Substitutions in a nanobody modelled against a surface-adhesin E family protein

The target was a surface-adhesin E family protein from an unclassified Sphingorhabdus.

Target sequence: MRTFLIFLACLPSTSLASSRAPQADWRIVNWSDDVLLYVDHNSIQKSKSLVAYSAKIVFLKDASLSEVISQTEVRCDTRMSRNLKVSGVSKAGRTTAERASRVWRSVEAGTNVEREMQSVCM

Starting nanobody, numbered sequentially: QVQLVESGGGLVRTGGSLRLSCAASGSDISFIFMKWYRQAPGLQREWIATITYYGLKFYASSVEGRFTGSRENEETVYLYLNNLEPEDTAVYYCEVRLDNGSRTYWGQGTQVTVSS

Here is the predicted structure of the unmutated complex.
Amino acid sequence: MRTFLIFLACLPSTSLASSRAPQADWRIVNWSDDVLLYVDHNSIQKSKSLVAYSAKIVFLKDASLSEVISQTEVRCDTRMSRNLKVSGVSKAGRTTAERASRVWRSVEAGTNVEREMQSVCM
Amino acid sequence: QVQLVESGGGLVRTGGSLRLSCAASGSDISFIFMKWYRQAPGLQREWIATITYYGLKFYASSVEGRFTGSRENEETVYLYLNNLEPEDTAVYYCEVRLDNGSRTYWGQGTQVTVSS
């Protein structure tokens, strides 16, 4: 039998700082029969009324698209949002990422971004 | 309610090109994505492209490199069909999903016919 010492495991403190920061904490902020919307609470960075965070849309019944993750900024005082970067995974497992336009747009009522803003602007 | 109109289909020769459009109306809520499907006679409907509100684009392997999607504005997307082959002959449909998690909507389709 080979000795694998994976663990030592108790490398406890070693990875403490790095593993916590990069590890996502996805919390749901909206849902339907077809879609789940999450915000990564470990990604939230606030500066005055500006909030940056990662959001994820999971498509439950879509035949082609599995999920989309965005890096998003909102201005809580003016209800404006923009995407900085977006990545997605198809049902076939193909990934792609693009820089978003980074254009500020008003947050419309009833949209997923409004639910994100309601969660992160508290 | 949401209405979708595809247009731009027609008859072209092998190697030719077409631009399809999908225009949505009837909603104040933005769309999360617009997708293109096609259905050839006697076959199942096949997904071919997805263009998200965020600008991401995904293609089926059967059309990647030949077809290109683009978003004109919040209500209209295009699908550029290049280097068309007879096997691309089909009715092309678009599907959209609103940014409130509601159901998807389909258009009536536009015919593309590629002759030898």

All structures and effects described here came from computational prediction, and none was measured.

The mutant F33T/K57Q/F58Y was predicted to bind more weakly than the starting nanobody, which served as the first reference. Neither could be placed reliably on the target, so no contacts explained the difference, and these CDR1 and CDR2 substitutions were discarded.

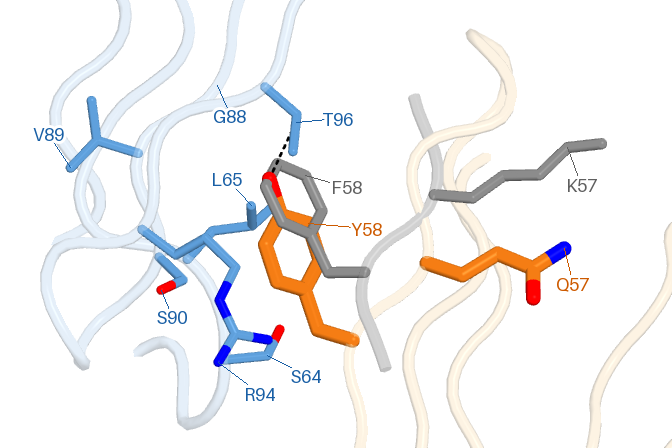
F58Y and K57Q near target L65, S90 and T96, with old side chains in gray, new ones in orange and target residues in blue. Dashes in these pictures mark polar contacts in a single prediction; the text goes by what most predictions agree on, which may be fewer bonds.

The predicted consequence of S102Y was essentially preserved binding. The new CDR3 tyrosine hydrogen-bonded to target N30 and lay against target S32, whereas the reference had no dependable binding mode. These contacts brought no clear advantage, and the reference was unchanged.

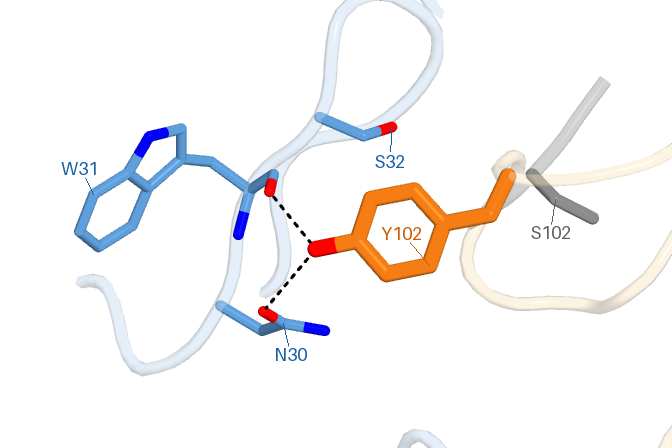
S102Y with target N30, W31 and S32.

For S30H/N100G, predicted affinity rose. In CDR1, H30 rested against target E108 and T111, while G100 in CDR3 grazed target G110, T111 and N112. The histidine may have supplied useful surface, and the glycine may have let CDR3 approach more closely, but their effects were not separated. This mutant became the reference.

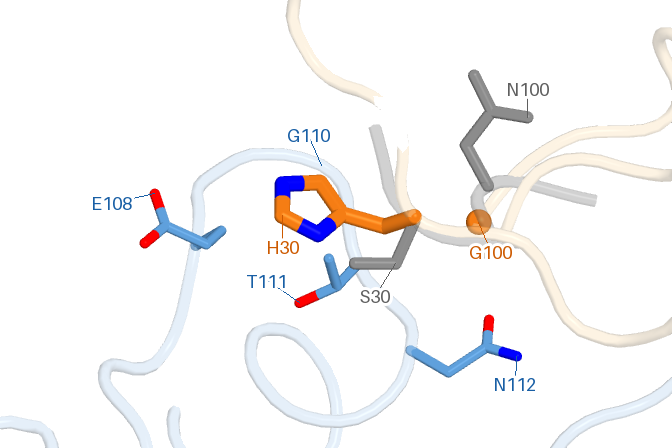
N100G and S30H with target E108, G110, T111 and N112.

Y53G/Y54L/R97L was expected to fall far behind the reference. Binder Y53 had only brushed target R105, but Y54 had covered target I57, V68, N83 and V86, and R97 had formed a salt bridge with target D34. The mutant had no reliable placement and was dropped. Leucine cannot replace an arginine's charge, which offered a plausible but unisolated cause.

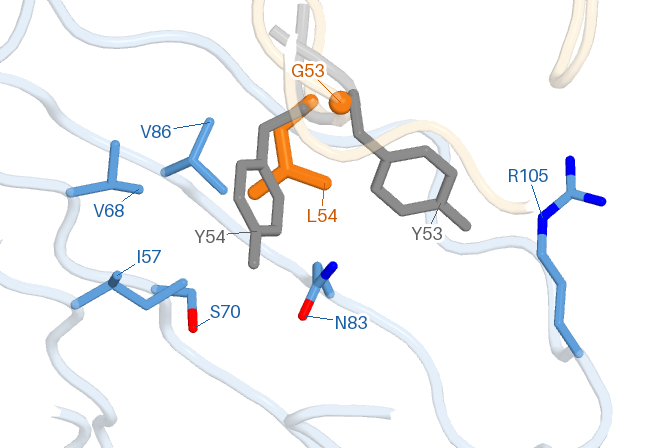
Y54L and Y53G, overlaid on the reference pose, with target I57, V68, N83, V86 and R105.

S102Y, now added to S30H/N100G, made predicted binding much stronger. The serine had scarcely reached target S32 and D34. The tyrosine lay against target N30, W31, S32, V35 and N112 and hydrogen-bonded to both asparagines, while the backbone of binder G100 gained a hydrogen bond to target N30. A ring with a polar tip appeared well suited to this partly polar surface. Since the same substitution had earlier been neutral, its benefit evidently depended on one or both preceding changes. It was carried forward.

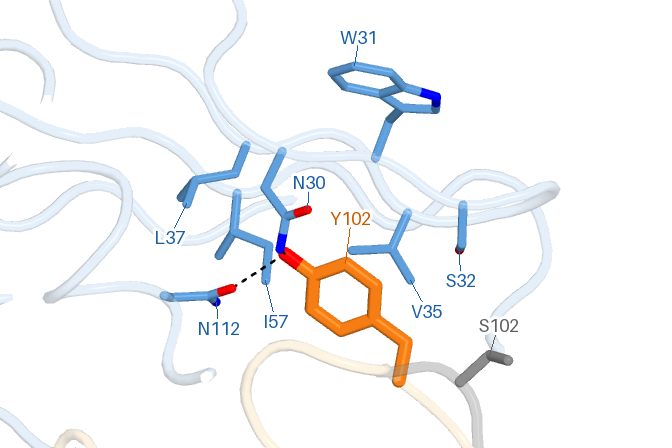
S102Y with target N30, W31, S32, V35 and N112.

The binder was next changed by F58T, and a large predicted impairment followed. In CDR2, F58 had spanned target L65, G88, S90 and T96, whereas the short threonine kept only marginal contact with L65. Binder G100 and Y102 also lost their hydrogen bonds to target N30, binder L56 left target A97, and binder R71 came close to the similarly charged target R105. The ring therefore seemed to steady the whole binding mode, and it was retained.

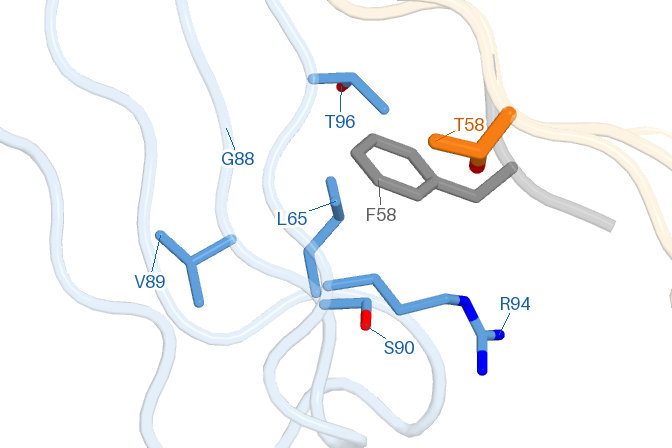
F58T with target L65, G88, S90 and T96.

Y54W/G55N/Y102F was predicted to bind about as strongly as the reference. Binder W54 kept the contacts with target V68 and V86 and added a hydrogen bond to target N83, while N55, like the glycine, only skimmed target E98. F102 covered the same surface as the tyrosine without its hydrogen bonds, and the binder G100 backbone gained one to target N112. The ring at 102 may thus have mattered more than its hydroxyl, although the new bonds could have masked a loss. The reference stood.

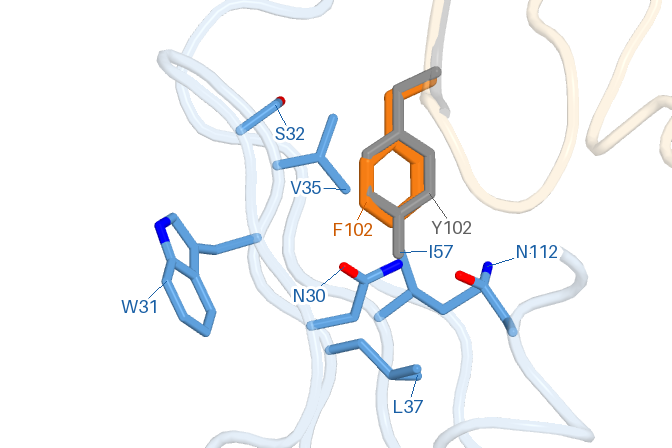
Y102F with target N30, W31, S32, V35 and N112.

The modelled consequence of Y54F/G55V/Y102E was greatly weakened binding. Binder E102 retained only target S32, and F54 made no persistent contact, although V55 met target E98. Elsewhere, binder H30 left target E108 and T111, the G100 bond to target N30 disappeared, and binder D28 approached the like charge of target E108. Exchanging the ring at 102 for a carboxylate was a likely contributor, though not tested alone. The mutant was set aside.

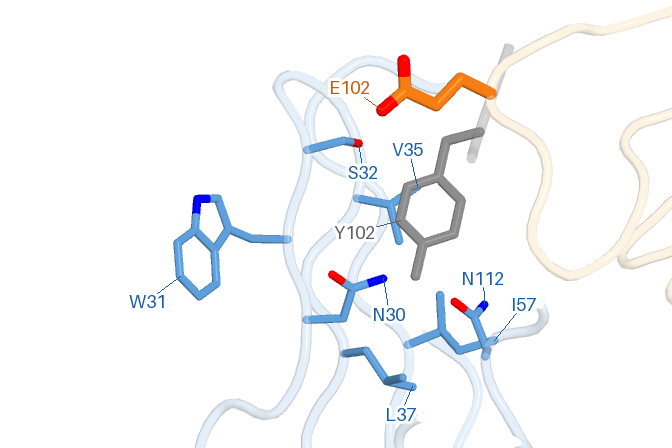
Y102E with target N30, W31, S32, V35 and N112.

For F58R/R97Y/Y102R, predicted affinity fell sharply, and no trustworthy complex was obtained. The substitutions removed the ring beside target L65, the charge paired with target D34 and the ring beside target N30. Any of these losses might have sufficed, and none of the substitutions was kept.

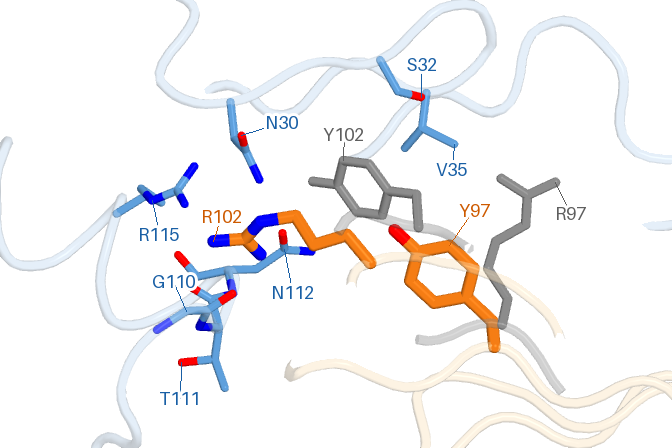
Y102R and R97Y, overlaid on the reference pose, with target N30, S32, V35 and N112.

Y54S alone was expected to come out far behind the reference. The tyrosine had lain over target V68 and V86, and with serine the binder no longer adopted a well-defined position. Serine was presumably too small and polar to cover these hydrophobic side chains, and the reference was retained.

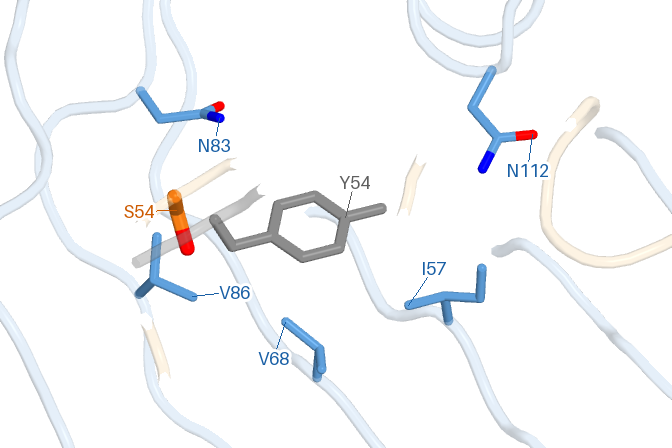
Y54S, overlaid on the reference pose, with target I57, V68, N83 and V86.

L56Y/Y102A made predicted binding much weaker and left the placement uncertain. Binder L56 had sat among target V68, V86, S87, T96, A97 and E98, where a tyrosine may have been too large. However, alanine at 102 also removed the ring beside target N30 and W31, so the preference at 56 remained unresolved. Both substitutions were rejected.

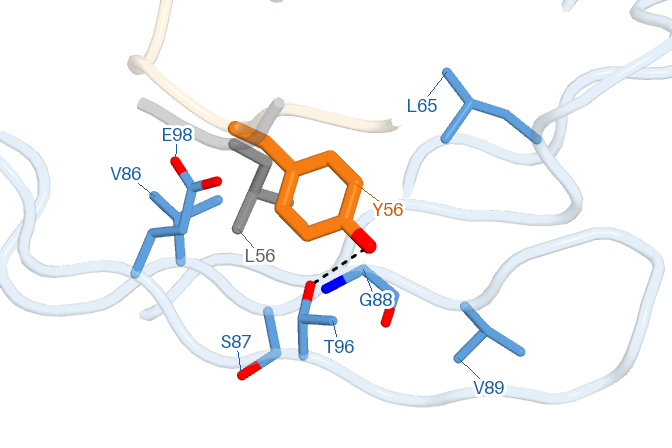
L56Y with target V86, S87, T96 and E98.

Changing the binder by F33V/Y54L/G101T gave a predicted enhancement. Binder F33 had contacted target F59 and D62, whereas V33 contacted F59 and L65, a more uniformly hydrophobic setting. L54 lay against target N83 and V86 in place of V68 and V86, and T101 brushed target S32 where the glycine had brushed G110. The gain came although binder H30 lost target T111 and binder D28 neared target E108. A better aliphatic fit was a possible reason, but no single substitution could be credited. Leucine at 54 was at least tolerated, and this mutant became the reference.

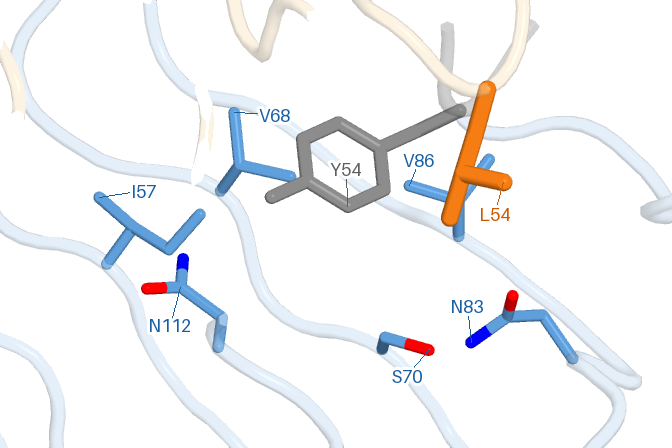
Y54L with target I57, V68, N83 and V86.

D28Y/K35S/T52W was predicted to bind far more weakly than this reference. Y28 removed the unfavorable charge near target E108, and W52 reached target I57, F59, L65 and V68, where the threonine had made only faint contact. S35, however, gave up the salt bridge between binder K35 and target D62. That loss, or crowding by the tryptophan, may have outweighed the added hydrophobic contact, and the mutant was discarded.

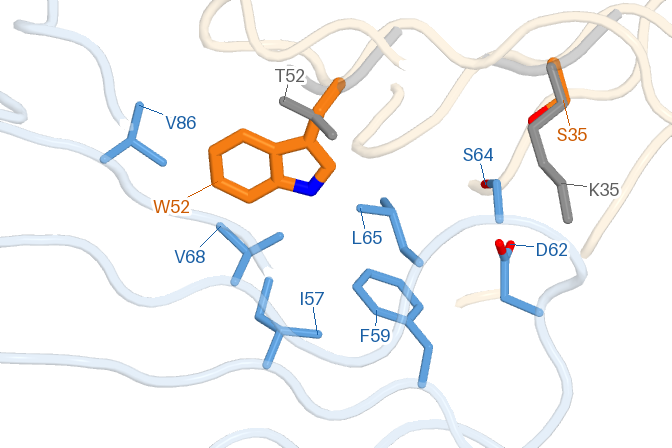
T52W and K35S with target I57, F59, D62, L65 and V68.

The computed consequence of Y53G was little change in binding, and the reference stayed. Neither residue made lasting contact with the target, so this CDR2 side chain appeared dispensable. With Y54L also tolerated, R97L became the likeliest cause of the earlier Y53G/Y54L/R97L result, although the backgrounds differed.

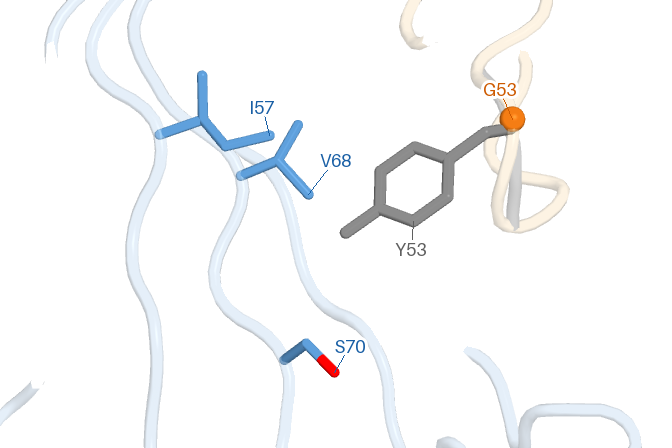
Y53G with target I57, V68 and S70.

For T50N/T101L, predicted affinity fell. Binder N50 preserved the hydrogen bond to target S64 but lost the threonine's contact with target L65, and L101 gave up a slight contact with target S32. Threonine may have suited position 50 because it offers both a hydroxyl and a methyl group, though the two substitutions were not separated. Neither was adopted.

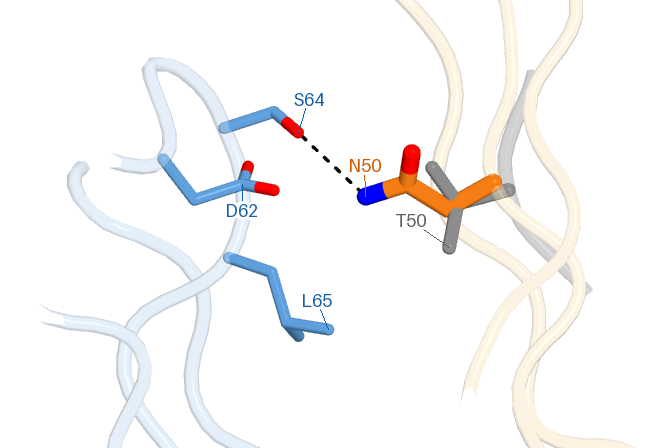
T50N with target D62, S64 and L65.

F58Q was expected to finish behind the reference. The glutamine hydrogen-bonded to the side chain and backbone of target S64 and still touched target L65 and S90, but it lost target G88, V89 and T96. Binder D28 also moved away from target E108. As with F58T, a polar side chain apparently could not replace the broad face of the ring, even with new hydrogen bonds, and F58 was kept.

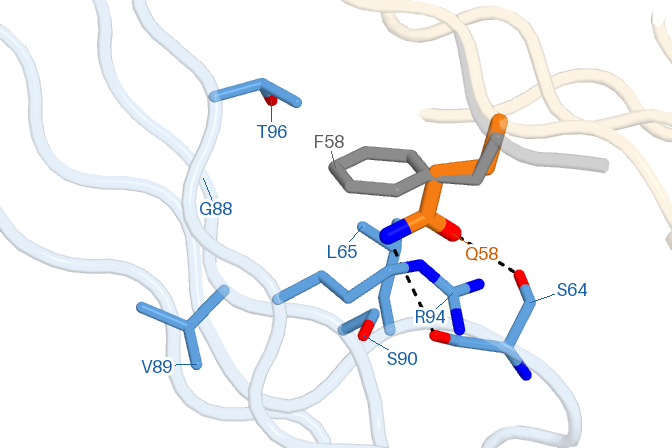
F58Q with target S64, L65, G88, V89, S90 and T96.

The best design overall carried S30H/F33V/Y54L/N100G/G101T/S102Y. It had a confidently modelled interface and was predicted to bind far more strongly than the starting nanobody.

Final sequence: QVQLVESGGGLVRTGGSLRLSCAASGSDIHFIVMKWYRQAPGLQREWIATITYLGLKFYASSVEGRFTGSRENEETVYLYLNNLEPEDTAVYYCEVRLDGTYRTYWGQGTQVTVSS

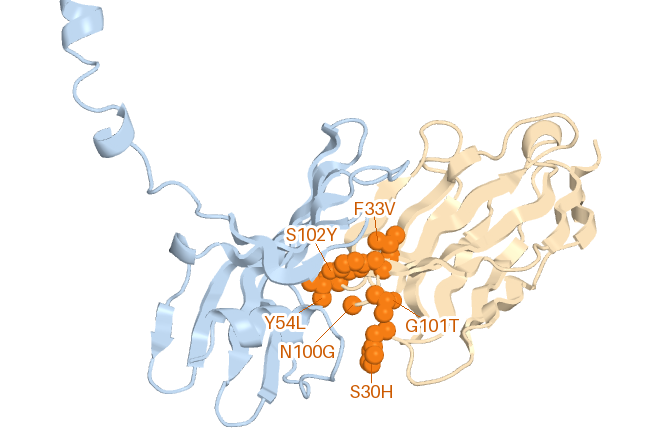
The final complex, with the target in pale blue, the binder in pale orange and the side chains that differ from the start as orange spheres.

Taken together, the predictions favored an aromatic ring at binder position 102, against target N30, W31, S32, V35 and N112, in a background containing H30 and G100. They also favored phenylalanine at 58, across target L65, G88, V89, S90 and T96, and a sizeable hydrophobic residue at 54, beside target V86. Tyrosine, tryptophan and leucine all appeared acceptable at 54, while phenylalanine was seen only alongside other changes. Binder I32, V33 and L56 added nonpolar contact around target I57, F59, L65 and V86, and T50 bridged target S64 and L65.

The favored design also paired binder K35 with target D62 and R97 with target D34, and its framework residues E64 and E74 met target R94 and R105, although none of these salt bridges was tested alone. Position 53 needed no side chain. The clearest things to avoid were serine at 54 and polar replacements at 58. Evidence from combined substitutions further argued against small or charged residues at 102 and against removing the positive charge at 35 or 97.